Reshaping a helical minibinder against a Corynebacterium carrier domain

The starting design is an 80-residue minibinder that lays its first and third helices against a mostly helical target, a carrier domain-containing protein from Corynebacterium. All structures here are computed, and every change in binding is a prediction, not a measurement.

Target sequence: MANDLTAQLQAHFSSGPAEESTSSAGDTYGELCQLIESVTGVNADDIERDKALADVDLRSLTMIELTVKAEEKFKVRLDEETVLGFSTVGDFVQYVEDHQ

Starting binder: MEDVLERLKRYGKFFKILLKEDDIEFLEDYFDPKFKKLIKKVKKAKKDEELQEKIIKEFEEILRTFRRIMEEYKKKKKKQ

The two are predicted to dock like this:
Amino acid sequence: MANDLTAQLQAHFSSGPAEESTSSAGDTYGELCQLIESVTGVNADDIERDKALADVDLRSLTMIELTVKAEEKFKVRLDEETVLGFSTVGDFVQYVEDHQ
Amino acid sequence: MEDVLERLKRYGKFFKILLKEDDIEFLEDYFDPKFKKLIKKVKKAKKDEELQEKIIKEFEEILRTFRRIMEEYKKKKKKQ
């Protein structure tokens, strides 16, 4: 039984079953946390969805830096009015996921 | 896809809004000349996507430089 499940998974990821090279929503959050770390220096592992953006050191200059990187990475439009309306990391992630 | 020129114009507007919010508008005198040069480069690049991406990266480096400058100011205040 385990053989059949393993073979099914391998067939699905045959061109590089780079162990869990998964995509989708989990990837978006993780990728955004990495971008936040690259801009602010805050450890990505310490970021949580319900954290306020100010609590992860996203202010003025770091906010625009993140916006530029996120638009390039995720190919979404992040107008100033939209970004200034976000309260938490989760708000940011939700918007990106909804507009991909 | 949004035109890169319009995207860069949005970023400049957003940056200036943020400067006002933090009461550091004096940085506009240093930002505006650099930004105008980038706008001219984007206009010349037109359909060259590779060059346009490089220009966006130049804008990111400008932002990074301003962030580092502000971090140095923070450190000076805390030493007092």

The binder's Y11, F14, L18 and L63 gather around the target's I64, while its R7, R10 and K13 reach acidic residues alongside. Each round makes substitutions in the baseline, the best design so far. Below, residues belong to the binder unless marked as the target's.

We begin with R10Y and L63R. On helix 1, R10 forms salt bridges with target E71 and D79 and a hydrogen bond to the target's L78 backbone. On helix 3, L63 rests against target I64 and E65. Is the variant predicted to bind more strongly or more weakly? Far more weakly, with no reliable pose. Losing a charge beside acidic residues and adding one at a greasy contact could each be responsible.

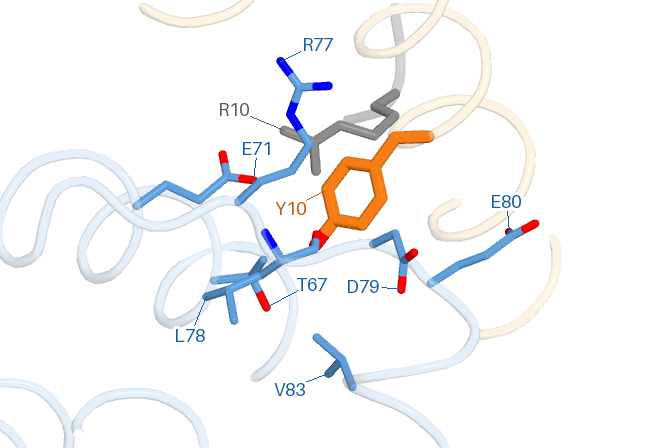
R10Y near target E71, L78 and D79, with the old side chain gray, the new one orange and target residues blue. Only one of the repeated predictions is pictured each time, with dashes for its possible hydrogen bonds; a bond that most other predictions lack is treated as absent in the text.

E2I removes a negative charge close to target E71, and R10H replaces the arginine bridging target E71 and D79. Does the pair help or hurt predicted binding? It hurts badly, and the binder finds no convincing placement. Histidine is shorter and mostly uncharged, so it probably cannot maintain those salt bridges, though E2I may contribute.

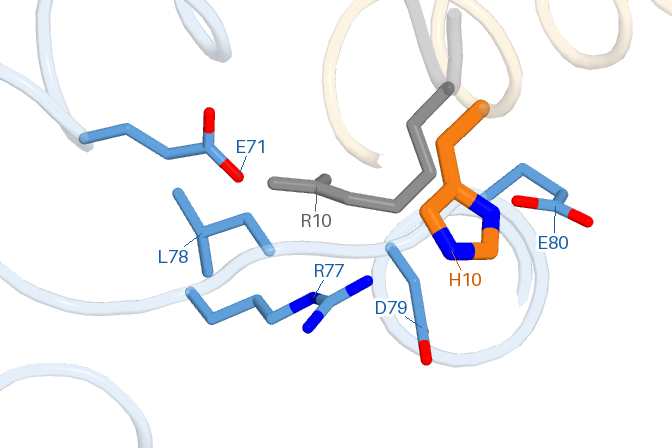
R10H beside target E71, R77 and D79.

On helix 3, E60 touches target V68 and pairs with target K69, while R64 has a backbone hydrogen bond with target E65. Would E60L and R64G make modelled binding worse or better? Neither. L60 lies against target E65, V68 and K69, and G64 only grazes target E65. New packing may offset the lost polar contacts, or those may be worth little.

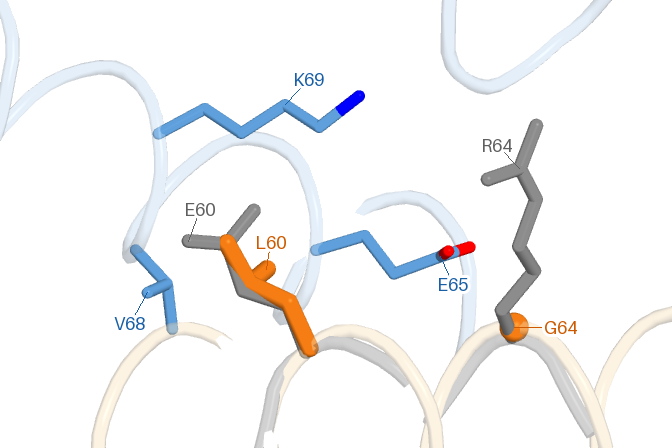
E60L and R64G with target E65, V68 and K69.

I56L alters a helix 3 residue that just brushes target V68, and L63V shortens the leucine on target I64 and E65. Is predicted binding preserved, improved or reduced? Preserved. L56 makes no lasting contact, but V63 keeps both partners. L18 gains target L61 as M70 loses it, and F59 reaches target I64. A smaller hydrophobic residue seems sufficient at 63.

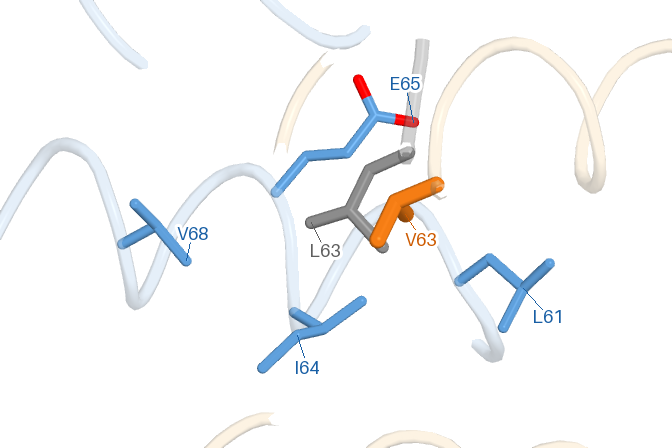
L63V among target L61, I64, E65 and V68.

Next come L18T, at the helix 1 leucine covering target S60 and I64, and R64N, at the residue hydrogen-bonded to target E65. Is this expected to be a better, worse or equivalent binder? Much worse, with no dependable pose. Since 64 has already accepted glycine, suspicion falls on L18T: a short polar side chain would cover the target's I64 poorly.

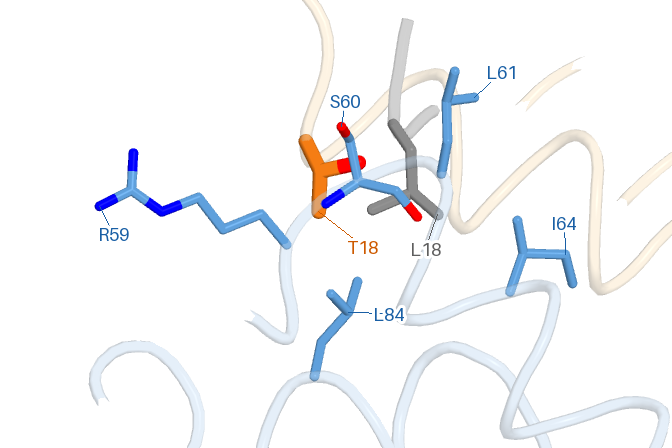
L18T near target S60, L61 and I64, with the variant laid onto the earlier design's pose.

F15 on helix 1 and M70 on helix 3 both lean on target L61. What is the predicted consequence of F15T and M70E? Improvement, and this becomes the baseline. T15 only skims target L61 and I64, while E70 hydrogen-bonds to target S60. L18 picks up target L61, and R64 loses its bond to target E65. The new hydrogen bond or the reduced bulk could explain the gain, but they arrive together.

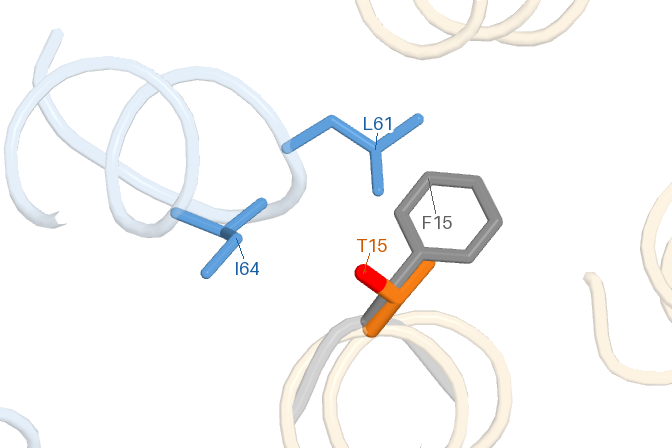
F15T beside target L61 and I64.

L18 now touches target S60, L61 and I64, while I56 remains at the fringe of target V68. Do L18E and I56Y give a stronger or weaker binder in the model? A much weaker one, without a trustworthy pose. Putting a carboxylate against hydrophobic side chains is the likely cost, although a bulky tyrosine at 56 could also interfere.

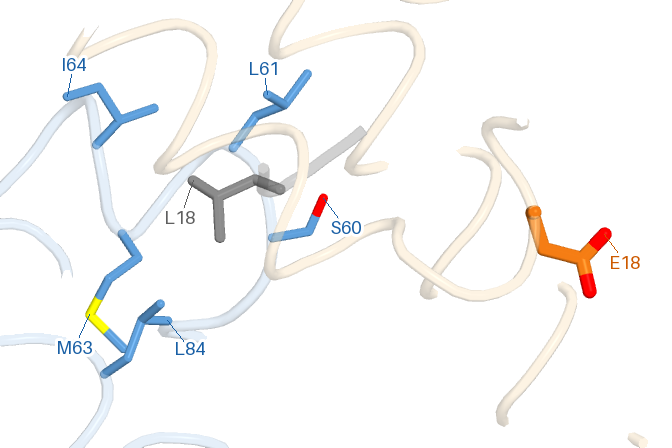
L18E near target S60, L61 and I64, with the variant overlaid on the earlier pose.

Y11K replaces a helix 1 ring that lies on target I64, V68 and E71 and hydrogen-bonds to that glutamate. E70Y replaces the partner of target S60. Do they help or hurt in the prediction? They hurt greatly. K11 forms a salt bridge with target E71 and hydrogen bonds to target T67 and the L78 backbone, but leaves target I64. Y70 trades its hydrogen bond for contact with target R59, and F14, I17 and L18 each lose some packing. The new polar bonds apparently cannot repay these losses.

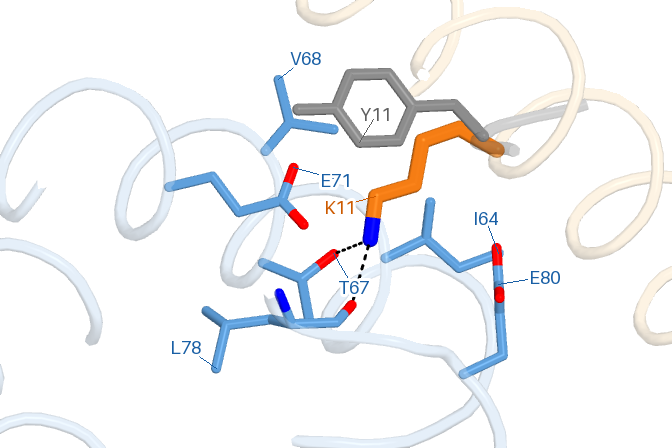
Y11K among target I64, T67, V68, E71 and L78.

R10K changes the residue bridging target E71 and D79, and Y11H changes the ring over target I64 and V68. Would modelled binding get worse or better? Far worse, with no credible pose. Both look conservative, but lysine lacks arginine's broad hydrogen-bonding head, and histidine offers less hydrophobic surface than tyrosine. Either difference could matter.

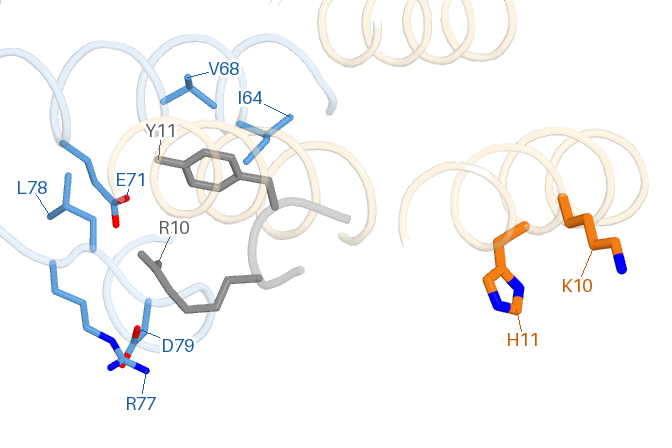
Y11H and R10K near target I64, V68, E71 and D79, with the variant placed on the earlier pose.

L18I reshapes the side chain on target S60, L61 and I64, while D22M replaces a helix 1 aspartate hydrogen-bonded to target S60. Is predicted binding preserved, improved or reduced? Sharply reduced, and the binder shifts. I18 touches target S60 and L84 but leaves target L61 and I64, and M22 finds no steady partner. Leucine's shape may matter as well as its greasiness, though the lost contact at 22 clouds that reading.

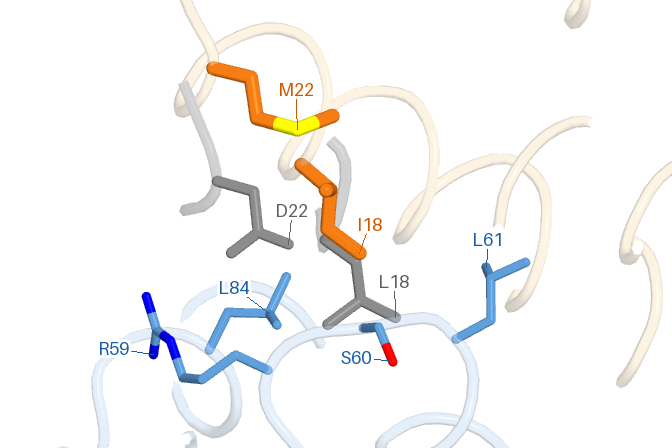
L18I and D22M with target S60, L61 and L84, the old binder laid onto the new pose.

On helix 3, R67 hydrogen-bonds to the target's V39 backbone and rests on target T62, and I56 grazes target V68. With I56Q and R67N, should we expect a better, worse or equivalent binder? A far worse one. Q56 gains a hydrogen bond to target E72, but N67 scarcely reaches target V39, L61 and T62, and I17 loses target E80. Short, polar asparagine may cover this surface poorly, though Q56 could share the blame.

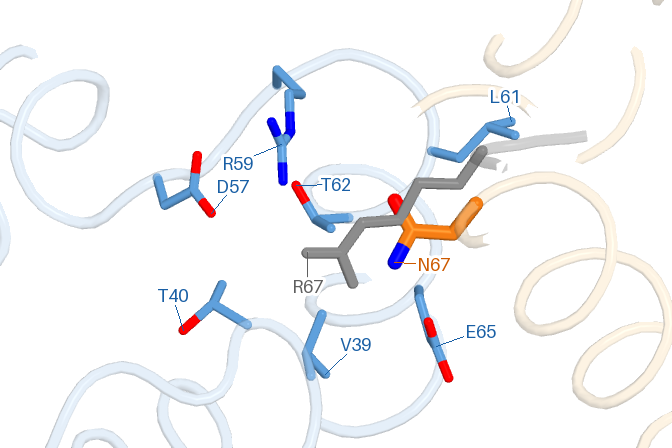
R67N near target V39, L61 and T62.

F14, on helix 1, nestles among target I64, T67, E80, V83 and L84, whereas L19 hardly meets target L61. What verdict describes the predicted effect of F14A and L19F? Decline, and a steep one. A14 retains only target E80, F19 has no stable contact, and L18 trades target L61 for L84. Removing the ring probably leaves a hydrophobic hollow unfilled.

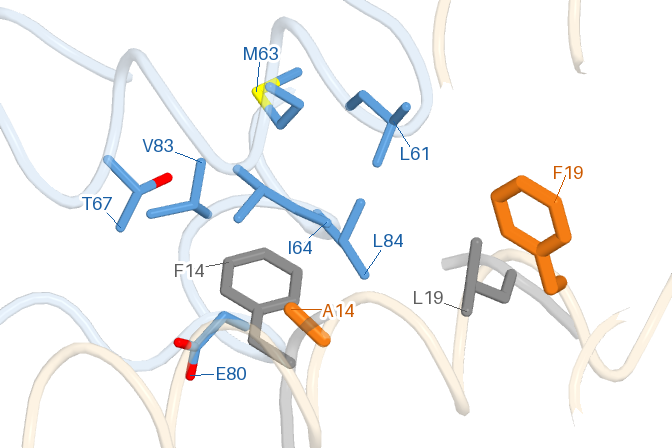
F14A and L19F with target L61, I64, T67, E80, V83 and L84.

I56A trims the residue at the edge of target V68, and R67V replaces the arginine on target V39 and T62. Is the result predicted to be stronger or weaker? About level with the baseline. A56 has no steady contact, V67 sits on target L61 and T62, and R64 gains a salt bridge with target E65. The bond to target V39 appears dispensable when hydrophobic packing takes its place.

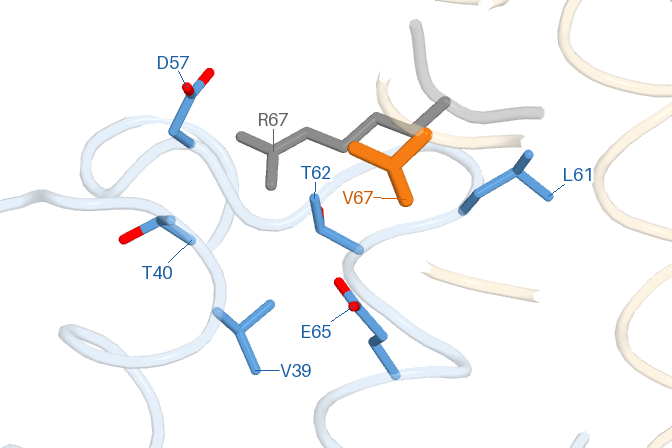
R67V beside target V39, L61 and T62.

F14L changes the ring set among target I64, T67, E80, V83 and L84, and K57N changes a helix 3 residue with no regular target contact. Does this help or hurt computed binding? It hurts, though less than the round with alanine at 14. L14 keeps the old partners except target L84, N57 stays uninvolved, and Y11 loses target I64. Leucine likely fills the hollow only partly.

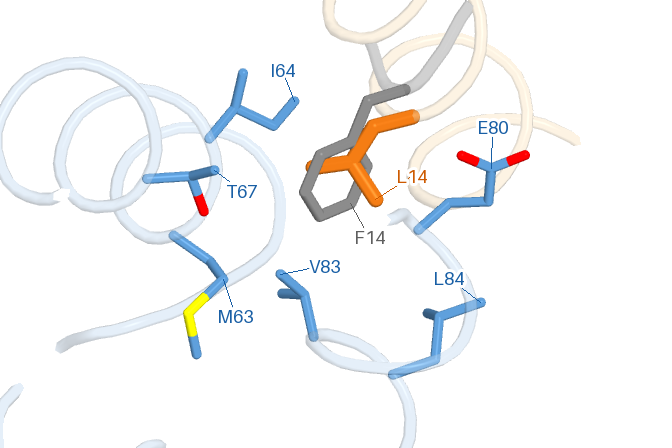
F14L among target I64, T67, V83 and L84.

D22 hydrogen-bonds to target S60, and E60 touches target V68 and pairs with target K69. Would D22N and E60L make predicted binding worse or better? Neither, so they are set aside. N22 stays against target S60 without the hydrogen bond, and L60 rests on target E65 and V68. The salt bridge to target K69 again looks optional.

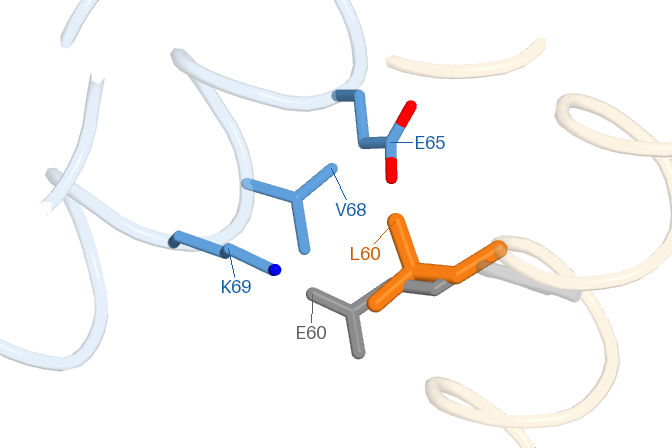
E60L with target E65, V68 and K69.

L63I alters the contact with target I64 and E65, and R67M the one with target V39 and T62. Is modelled binding preserved, improved or reduced? Preserved. I63 lies on target L61 and I64, and M67 on target L61 and T62. As with valine earlier, both positions seem content with a different hydrophobic side chain.

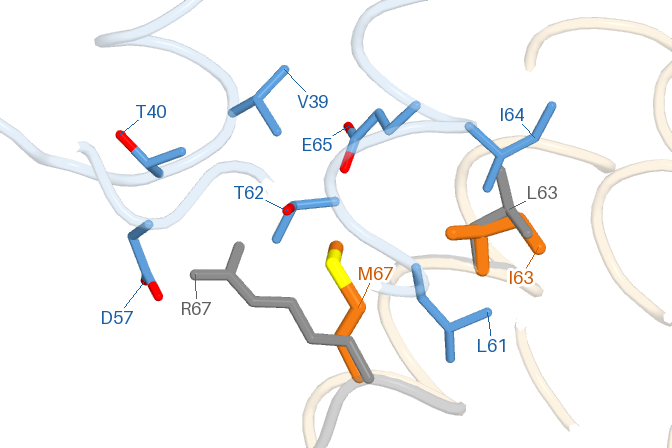
R67M and L63I near target L61, T62, I64 and E65.

K13E and E70R reverse the charges of a helix 1 lysine paired with target E80 and the glutamate bonded to target S60. Is the predicted binder better, worse or equivalent? Much worse. E13 loses steady contact, R70 merely brushes target S60 and L61, and D22 also lets go of target S60. Repulsion from target E80 and lost anchoring at target S60 are both plausible causes.

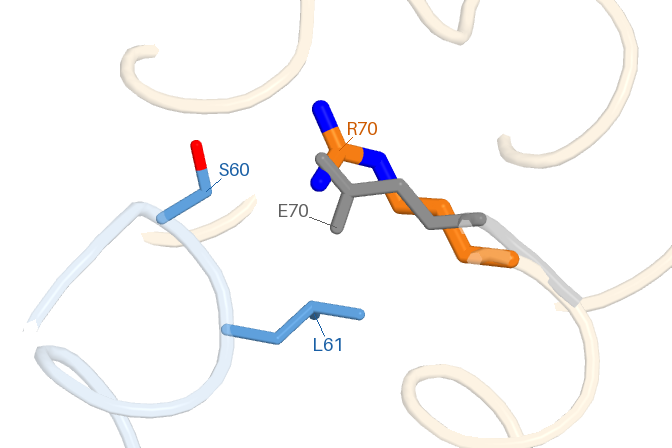
E70R beside target S60 and L61.

D22N replaces the aspartate hydrogen-bonded to target S60, and F66M replaces a helix 3 ring that only skims target L61. What, happens to predicted binding? Improvement, giving a new baseline. N22 keeps contact with target S60, and M66 and I24 settle on target L61. L18 moves from target L61 to M63, and E2 pairs with target R77. D22N brought no gain alongside E60L, which suggests that flexible methionine helps by fitting around target L61, though F66M is never tested alone.

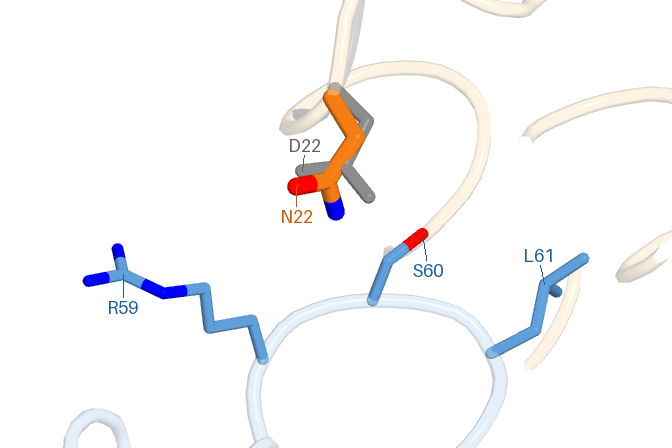
D22N near target R59, S60 and L61.

That design is the overall best. It carries F15T, D22N, F66M and M70E, and is predicted to bind far better than the start, with a confidently modelled interface.

Final binder: MEDVLERLKRYGKFTKILLKENDIEFLEDYFDPKFKKLIKKVKKAKKDEELQEKIIKEFEEILRTMRRIEEEYKKKKKKQ

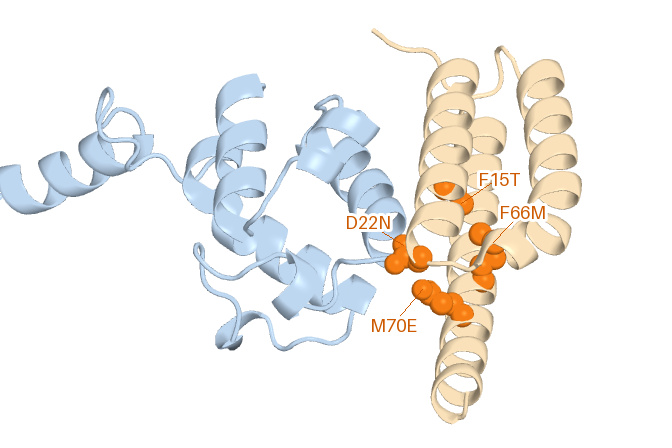
The whole final complex, with the target pale blue, the binder pale orange and side chains that differ from the start as orange spheres.

So what does this target want? With the caution that every substitution comes paired with another, the predictions favor a hydrophobic center around target I64: tyrosine at 11, phenylalanine at 14 and leucine at 18, supported by leucine, valine or isoleucine at 63. Beside it, they favor R10 and K13 facing the target's acidic E71, D79 and E80. Around target S60 and L61, the preferred combination is threonine at 15, methionine at 66, glutamate at 70 and asparagine at 22, where aspartate also serves. Position 67 accepts arginine, valine or methionine, while 60 and 64 appear forgiving.

The predictions argue against shrinking F14, replacing R10, Y11 or L18 even with close relatives, and putting charge into the hydrophobic center. They also counsel against glutamate at 13, tyrosine or arginine at 70, asparagine at 67, and tyrosine or glutamine at 56, all of which appear only in variants predicted to bind much more weakly.